Side-chain swaps in a nanobody against a UPF0122 protein

The target is the UPF0122 protein B5F80_07905 from Bacillota: MLEDVVRKGRLLDIYGPLLTERQRRCMEMYFEMDLSLTEIGEELNISRQGAYDMLRRASRSLEEYEERLHLLARNDAAREKLDQAAALLEQGTAEQIEQAAHILKEIEL

The starting binder is a nanobody: QVQLQESGGGLVQAGGSLRLSCAASGRDTSTANTGWFRQAPGKEREFVATILPVIEATYYTDSVKGRFTISRDNAKNTVYLQMNSLKPDDTAVYYCAADDRLSLRFTRPEAYDYWGQGTQVTVSS

Computed backbone of the complex, before any changes:
């Protein structure tokens, strides 16, 4: 799996509302709908170069939002701890229940 | 309409380094996915590395991460693959490829319309 492409999609899900409507549509058409830049240009009534420039600016904005807010990183950290706790609870010994509770109290939201 | 010419291949001892070049002519390829594939004898052509200009990222297959670096010189319309810490398993014909549709399926050879003729890299133990 191409982690940087997956990452951009996840950033778009989280921060897409902060993009302009046209930037958001452009990013969705490229990353989610697998449209070419020419097809995107036709849909948005802009040139291929215009679609390219819009995608680059939007991509940079998504990374800047994450650099300041860290919501993707925080979600990943919380998910990891939730998964650890859930695995311990499936085993269910008294020690594992206590350990799971400790992990859950450490989750930062 | 785009011609790609690789150079820089050769024979090198394990642990050594080589720098491959891919010069493009016909059109500017700075807004295209441009990358490298390799094919060892008896094996399928496999993805090595690419530049994705839309998201300003580079991607590497796992076996070369940390050892290979892809870069671009826009003035020369040329992409480079710096190969360090070479291993005998890196022995292959290396092909440059370009996709001006900017497909997200860029690890697949079928995504690329333009290919070079290849350059041989041989790493002796």
């Amino acid at each position: 799996m191409l982690e940087d492409v997956v990452r951009k999609g996840r950033l778009l899900d989280i921060y897409g509302p902060l993009l302009t409507e046209r930037q958001r549509r452009c990013m969705e058409m490229y990353f989610e709908m697998d449209l070419s830049l020419t097809e995107i240009g036709e849909e948005l009534n802009i040139s291929r170069q215009g679609a390219y420039d819009m995608l680059r600016r939007a991509s940079r904005s998504l990374e800047e939002y994450e650099e300041r807010l860290h919501l993707l990183a925080r979600n990943d950290a919380a998910r990891e701890k939730l998964d650890q706790a859930a695995a311990l609870l499936e085993q269910g010994t008294a020690e594992q229940i206590e350990q799971a509770a400790h992990i859950l109290k450490e989750i930062e939201l | 309409q785009v011609q790609l010419q690789e150079s820089g291949g050769g024979l090198v001892q394990a642990g050594g380094s080589l720098r491959l070049s891919c010069a493009a002519s016909g059109r500017d390829t700075s807004t295209a996915n441009t990358g490298w594939f390799r094919q060892a004898p008896g094996k399928e052509r496999e993805f090595v590395a690419t530049i994705l200009p839309v998201i300003e990222a580079t991607y590497y297959t796992d076996s070369v991460k940390g050892r290979f670096t892809i870069s671009r010189d826009n003035a020369k319309n040329t992409v480079y693959l710096q190969m360090n810490s070479l291993k005998p398993d890196d022995t292959a014909v290396y092909y440059c490829a370009a996709d001006d549709r900017l497909s997200l399926r860029f690890t697949r050879p079928e995504a690329y319309d333009y290919w070079g003729q290849g350059t041989q890299v041989t790493v002796s133990s």

Both chains are numbered sequentially, with no antibody numbering scheme. The site includes the target's hydrophobic Leu2, Val5, Tyr30, Phe31, Leu37 and Tyr52, along with charged Asp34, Arg48, Arg56 and Arg60. The binder approaches mainly through its CDR2 and CDR3 loops.

All structures and outcomes here are computed, not measured. Each design swaps binder residues in the reference, meaning the best design so far.

D100T changes a CDR3 aspartate that has a backbone hydrogen bond with the target's Arg48. The predicted takeaway is that binding holds steady. The binder shifts, but Thr100 keeps that bond, suggesting it needs no negative charge. The reference stays.

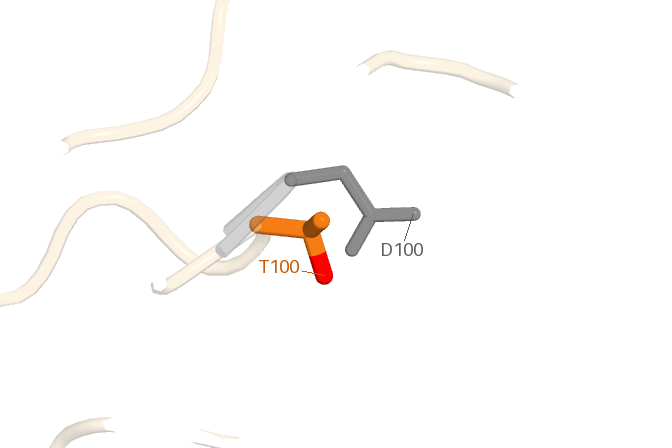
The D100T swap, with no target residue near enough to draw; in close-ups the old side chain is gray, the new one orange and target residues blue. Here and below, any dashes link polar atoms that lie close in one sampled model; the text counts only contacts that most of the models share.

I55M replaces a CDR2 isoleucine resting against the target's Lys8 and Phe31. The likely effect, as modelled, is much weaker binding, and the swap is dropped. No reliable pose emerges, so it is only a guess that branched isoleucine fits better than flexible methionine.

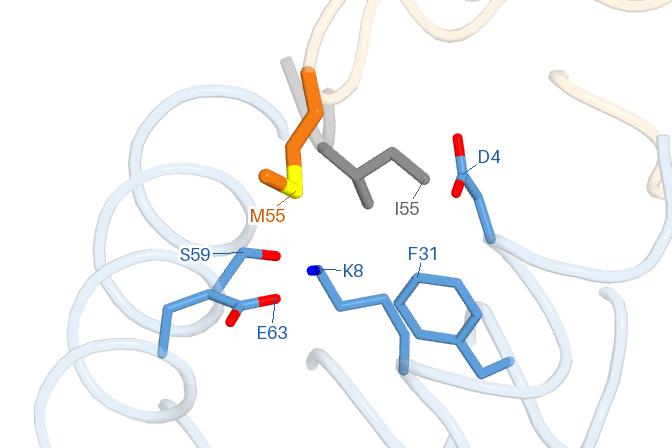
I55M beside target Asp4, Lys8, Phe31, Ser59 and Glu63.

P53S alters the CDR2 proline lying against the target's Tyr52. Swap in serine and the nanobody ends up a weaker predicted binder, so proline stays. The placement is too uncertain to read contacts, though a small polar side chain may suit this aromatic neighbor poorly.

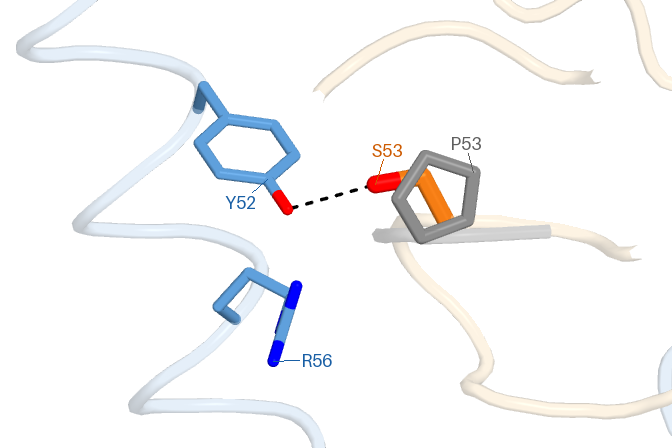
P53S beside target Tyr52 and Arg56.

L104R changes a CDR3 leucine nestled among the target's Val5, Tyr30 and Phe31. Here the swap lowers predicted binding and is discarded. The binder shifts, and Arg104 keeps the aromatic contacts, loses Val5 and gains a backbone hydrogen bond with the target's Asp34. A charge may be unwelcome beside this hydrophobic patch.

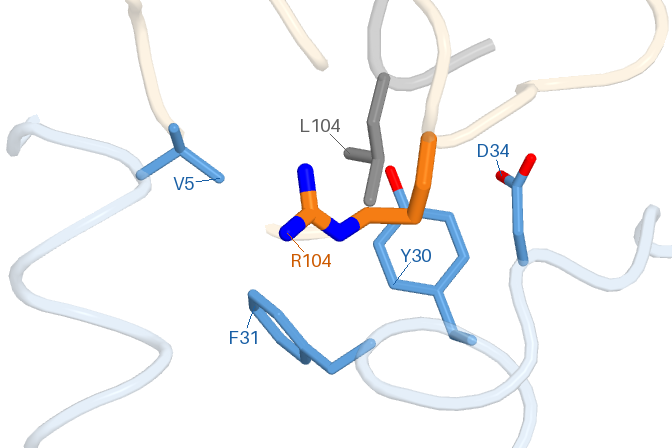
L104R beside target Val5, Tyr30, Phe31 and Asp34.

E56L replaces a CDR2 glutamate that forms salt bridges with the target's Arg56 and Arg60. The takeaway is that predicted binding deteriorates, so glutamate stays. Leu56 still touches both arginines in a shifted pose but cannot pair with their charges, which probably explains the loss.

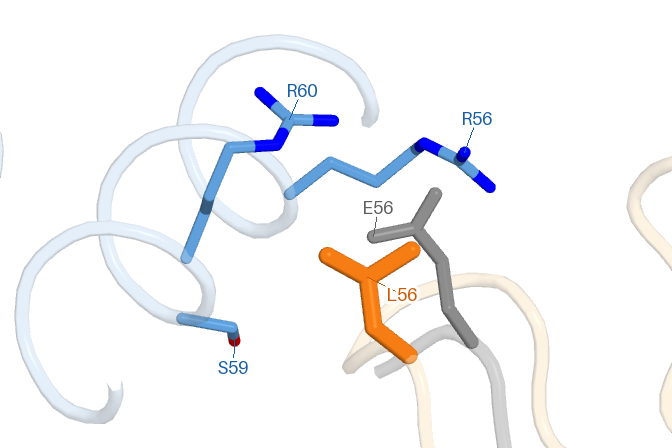
E56L beside target Arg56, Ser59 and Arg60.

L104M returns to the leucine touching the target's Val5, Tyr30 and Phe31. The expected effect is stronger binding, and this design becomes the reference. The binder shifts, and Met104 contacts the target's Tyr30, Phe31 and Asp34 just as arginine did, backbone hydrogen bond included. Methionine may offer similar reach without the cost of a charge.

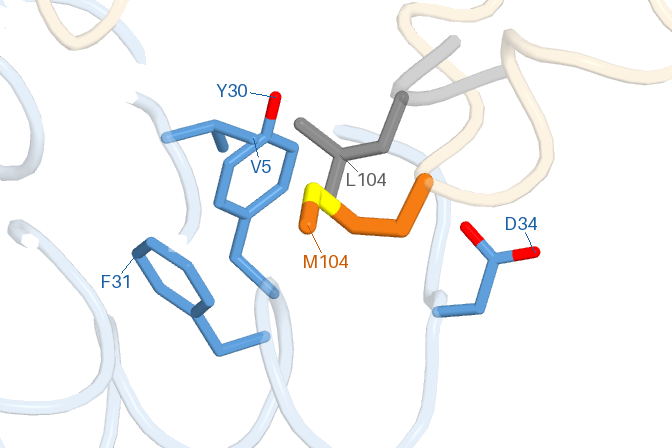
L104M beside target Val5, Tyr30, Phe31 and Asp34.

Y59R and L102G come together. In the reference, CDR2's Tyr59 leans on the target's Val5 and Val6, and CDR3's Leu102 on its Leu37 and Tyr52. Swap in both and the nanobody ends up a stronger predicted binder, making a new reference. Arg59 forms a salt bridge with the target's Asp4, while Gly102 only grazes the surface. The binder's Arg101 now bonds backbone to backbone with target Leu37, and its Thr31 hydrogen-bonds to target Arg48. Charge pairing and a closer loop could both contribute.

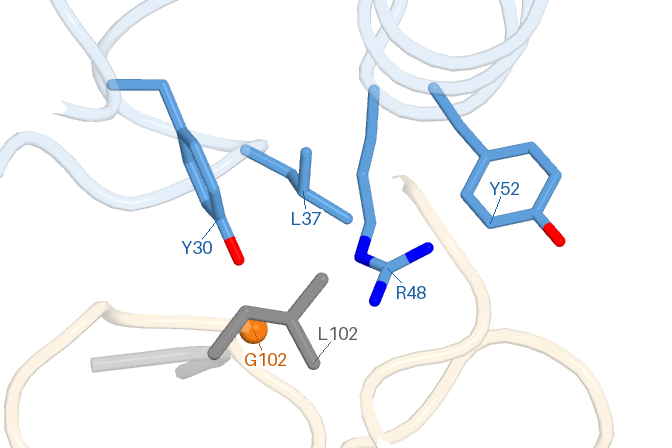
L102G beside target Tyr30, Leu37, Arg48 and Tyr52.

R59K and R105W change the arginines paired with the target's Asp4 and Asp34, respectively. Here the swaps sharply lower predicted binding, and neither is kept. No dependable pose results. Tryptophan cannot form a salt bridge and lysine has less reach than arginine, so either could be responsible.

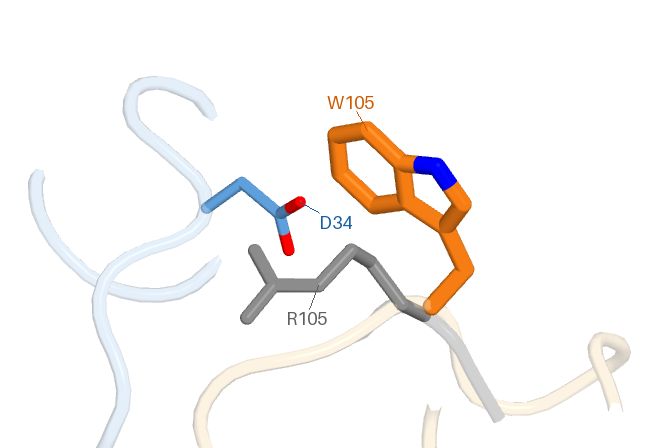
R105W near target Asp34, with the variant overlaid on the reference pose.

T31R and R59K change the CDR1 threonine touching the target's Arg48 and Tyr52, and the arginine paired with its Asp4. The computed takeaway is that binding deteriorates badly, so both are dropped. Again the pose is unresolved. Arg31 might repel the target's Arg48, while R59K, shared with the previous design, is suspect but untested alone.

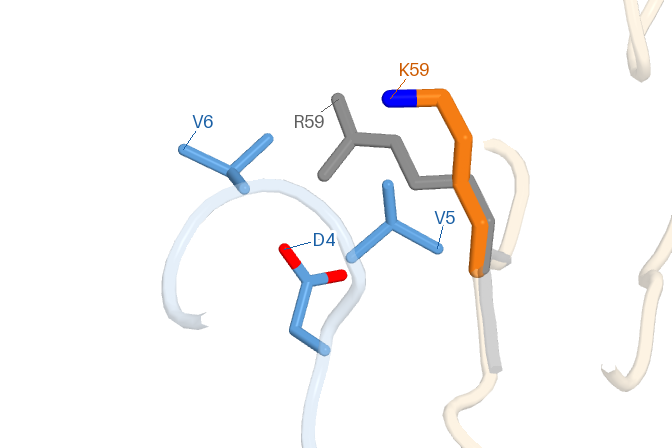
R59K near target Asp4, Val5 and Val6, with the variant overlaid on the reference pose.

T31W alone replaces the threonine that hydrogen-bonds to the target's Arg48 and touches its Tyr52. The likely effect is weaker binding in the model, so threonine stays. Trp31 spreads across the target's Leu37, Arg48, Gln49 and Tyr52 but loses the hydrogen bond. The binder's Arg27 also comes near Arg48's like charge. These costs may outweigh the added packing and a new salt bridge from binder Asp100 to Arg48.

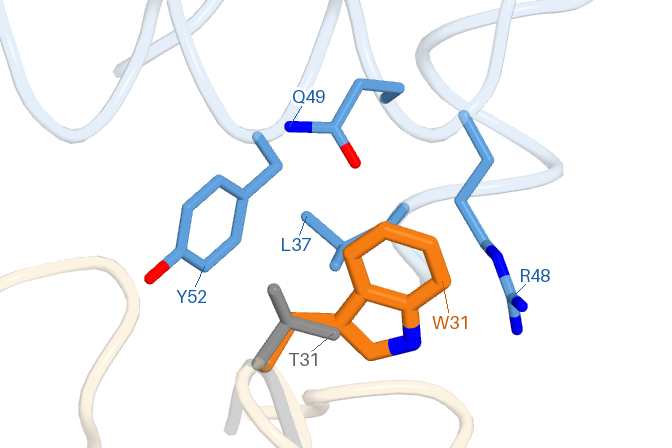
T31W beside target Leu37, Arg48, Gln49 and Tyr52.

L52I reshapes a CDR2 leucine that sits against the target's Val5. Swap in isoleucine and the nanobody is predicted to be a stronger binder, becoming the reference. Ile52 still touches Val5, while new backbone hydrogen bonds join binder Arg101 to target Thr38 and binder Gly102 to target Leu37. The different branching may subtly reseat the binder.

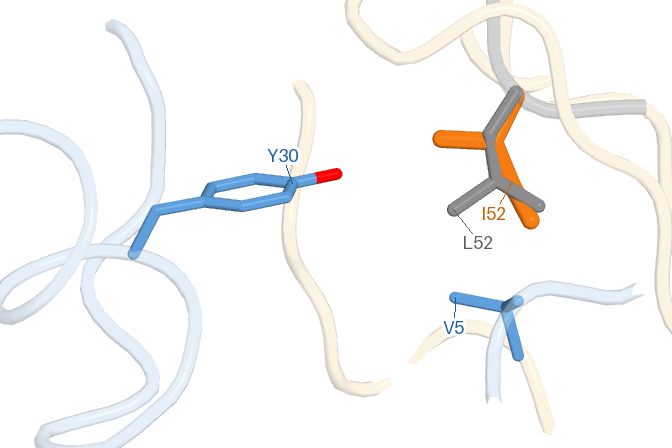
L52I beside target Val5 and Tyr30.

P53V replaces the proline, which now touches the target's Tyr52 and has a backbone hydrogen bond with its Arg56. Here the swap lowers predicted binding and is set aside. Val53 keeps both interactions, but binder Val54 loses contact with target Leu37, and binder Glu56 stops packing against target Arg60. The cost seems to fall on neighboring residues.

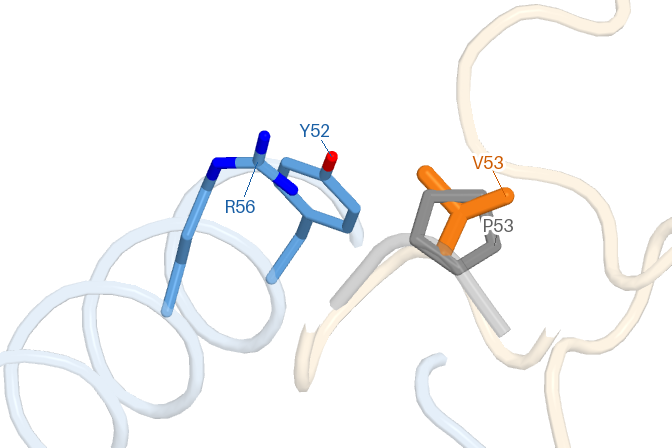
P53V beside target Tyr52 and Arg56.

P53L changes the same proline by the target's Tyr52 and Arg56. The takeaway is that predicted binding holds about steady, leaving the reference unchanged. Leu53 keeps the Arg56 bond but leaves Tyr52, and the binder's Thr31 loses its contacts. New hydrogen bonds from binder Thr58 to the backbone of target Leu2 and Glu3 may compensate, so proline is not indispensable.

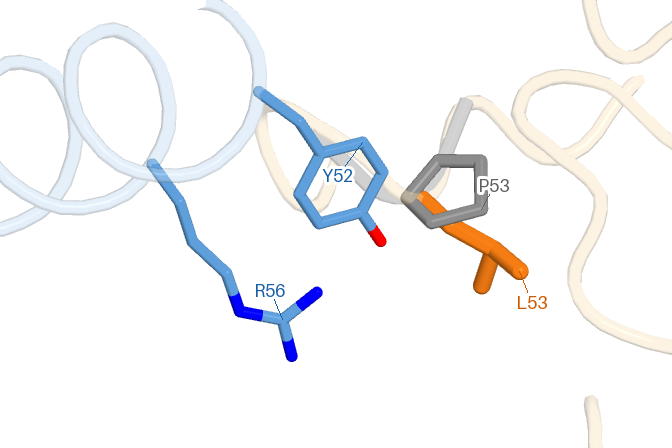
P53L beside target Tyr52 and Arg56.

I52T and R59P alter two CDR2 residues touching the target's Val5, with Arg59 also paired to its Asp4. The expected effect is far weaker binding, and both are rejected. Neither new residue holds a lasting contact, and binder Ile55 loses the target's Lys8 and Tyr30. Lost hydrophobic surface, lost charge or proline's backbone constraint could each matter.

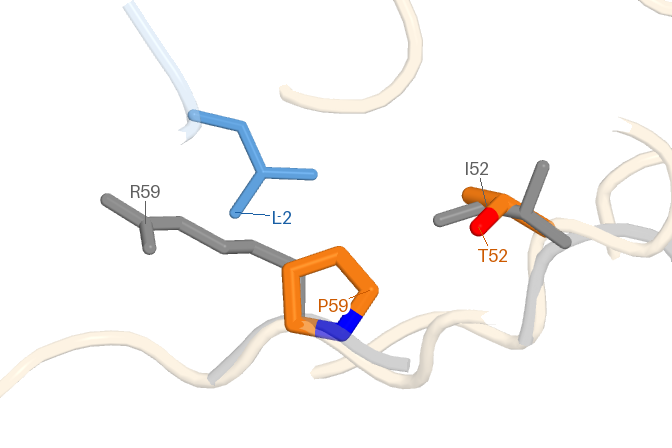
I52T and R59P near target Leu2, with the reference overlaid on the new pose.

G102L restores leucine where glycine bonds backbone to backbone with the target's Leu37. Swap it in and the nanobody ends up a much weaker predicted binder, so glycine stays. Leu102 touches the target's Leu37 and Tyr52 again, but the backbone bond disappears, as do binder Thr31's bonds to target Arg48. This isolated reversal suggests that bulk here holds the loop away.

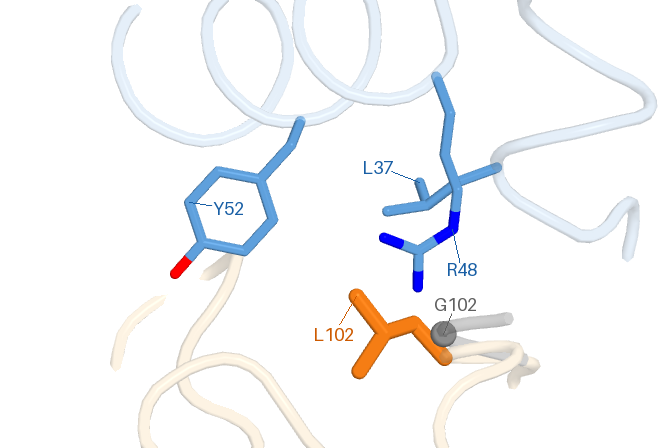
G102L beside target Leu37, Arg48 and Tyr52.

V54L and S103R enlarge a CDR2 valine surrounded by the target's Tyr30, Leu37, Tyr52 and Leu55, and a CDR3 serine against its Ser36. Here the pair greatly lowers predicted binding and is not kept. Crowding at either position is plausible, but there is no trustworthy pose to check.

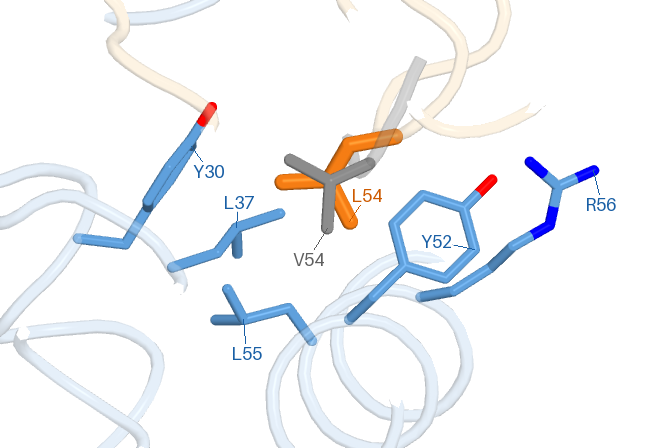
V54L beside target Tyr30, Leu37, Tyr52, Leu55 and Arg56.

A57S and R101G change a CDR2 alanine touching the target's Val5 and Lys8, and the CDR3 arginine bonded through its backbone to target Leu37 and Thr38. The predicted takeaway is that binding improves, giving a new reference. Ser57 keeps Val5 and Gly101 keeps the Leu37 bond, though Gly102 loses its own. Binder Thr58 gains a hydrogen bond to target Glu3's backbone. That bond may help, as may removing a positive charge from a loop near target Arg48, but the swaps cannot be separated.

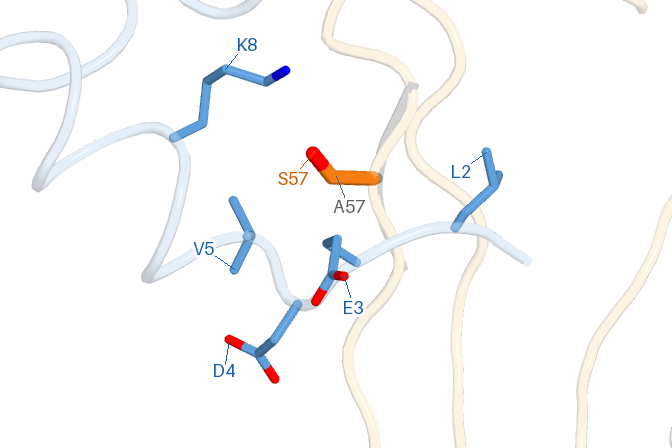
A57S beside target Leu2, Glu3, Asp4, Val5 and Lys8.

This design is the best overall, carrying L52I, A57S, Y59R, R101G, L102G and L104M. Its interface is modelled with confidence, and it is predicted to bind far better than the start.

Its sequence is: QVQLQESGGGLVQAGGSLRLSCAASGRDTSTANTGWFRQAPGKEREFVATIIPVIESTRYTDSVKGRFTISRDNAKNTVYLQMNSLKPDDTAVYYCAADDGGSMRFTRPEAYDYWGQGTQVTVSS

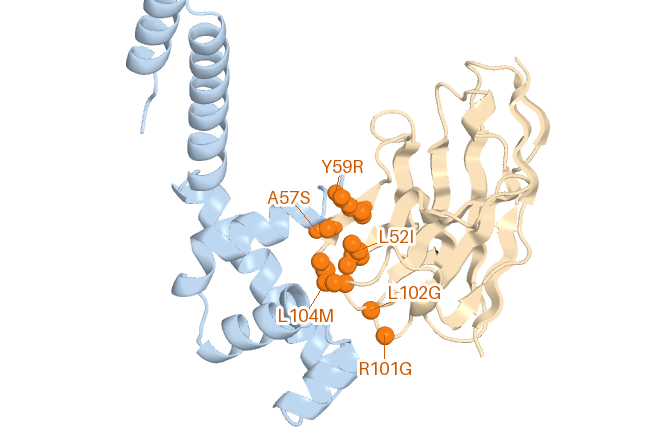
The final complex, with the target pale blue, the binder pale orange and side chains changed from the start as orange spheres.

Against this target, the predictions favor uncharged, hydrophobic side chains over its Val5, Tyr30, Phe31 and Tyr52, supplied by the binder's Ile52, Val54, Ile55 and Met104. Shape matters, since methionine helps at binder position 104 but hurts at 55. They also favor complementary charges, with binder Glu56 facing target Arg60 and binder Arg59 facing target Asp4.

Elsewhere they favor compact residues and hydrogen bonds: binder Thr31 with target Arg48, binder Thr58 along the backbone of target Glu3 and Val5, and glycine at binder position 102, which seems to let CDR3 meet target Leu37's backbone. In the binder, they argue against bulk at 31 and 102, arginine at 104, losing the negative charge at 56, and serine or valine at 53.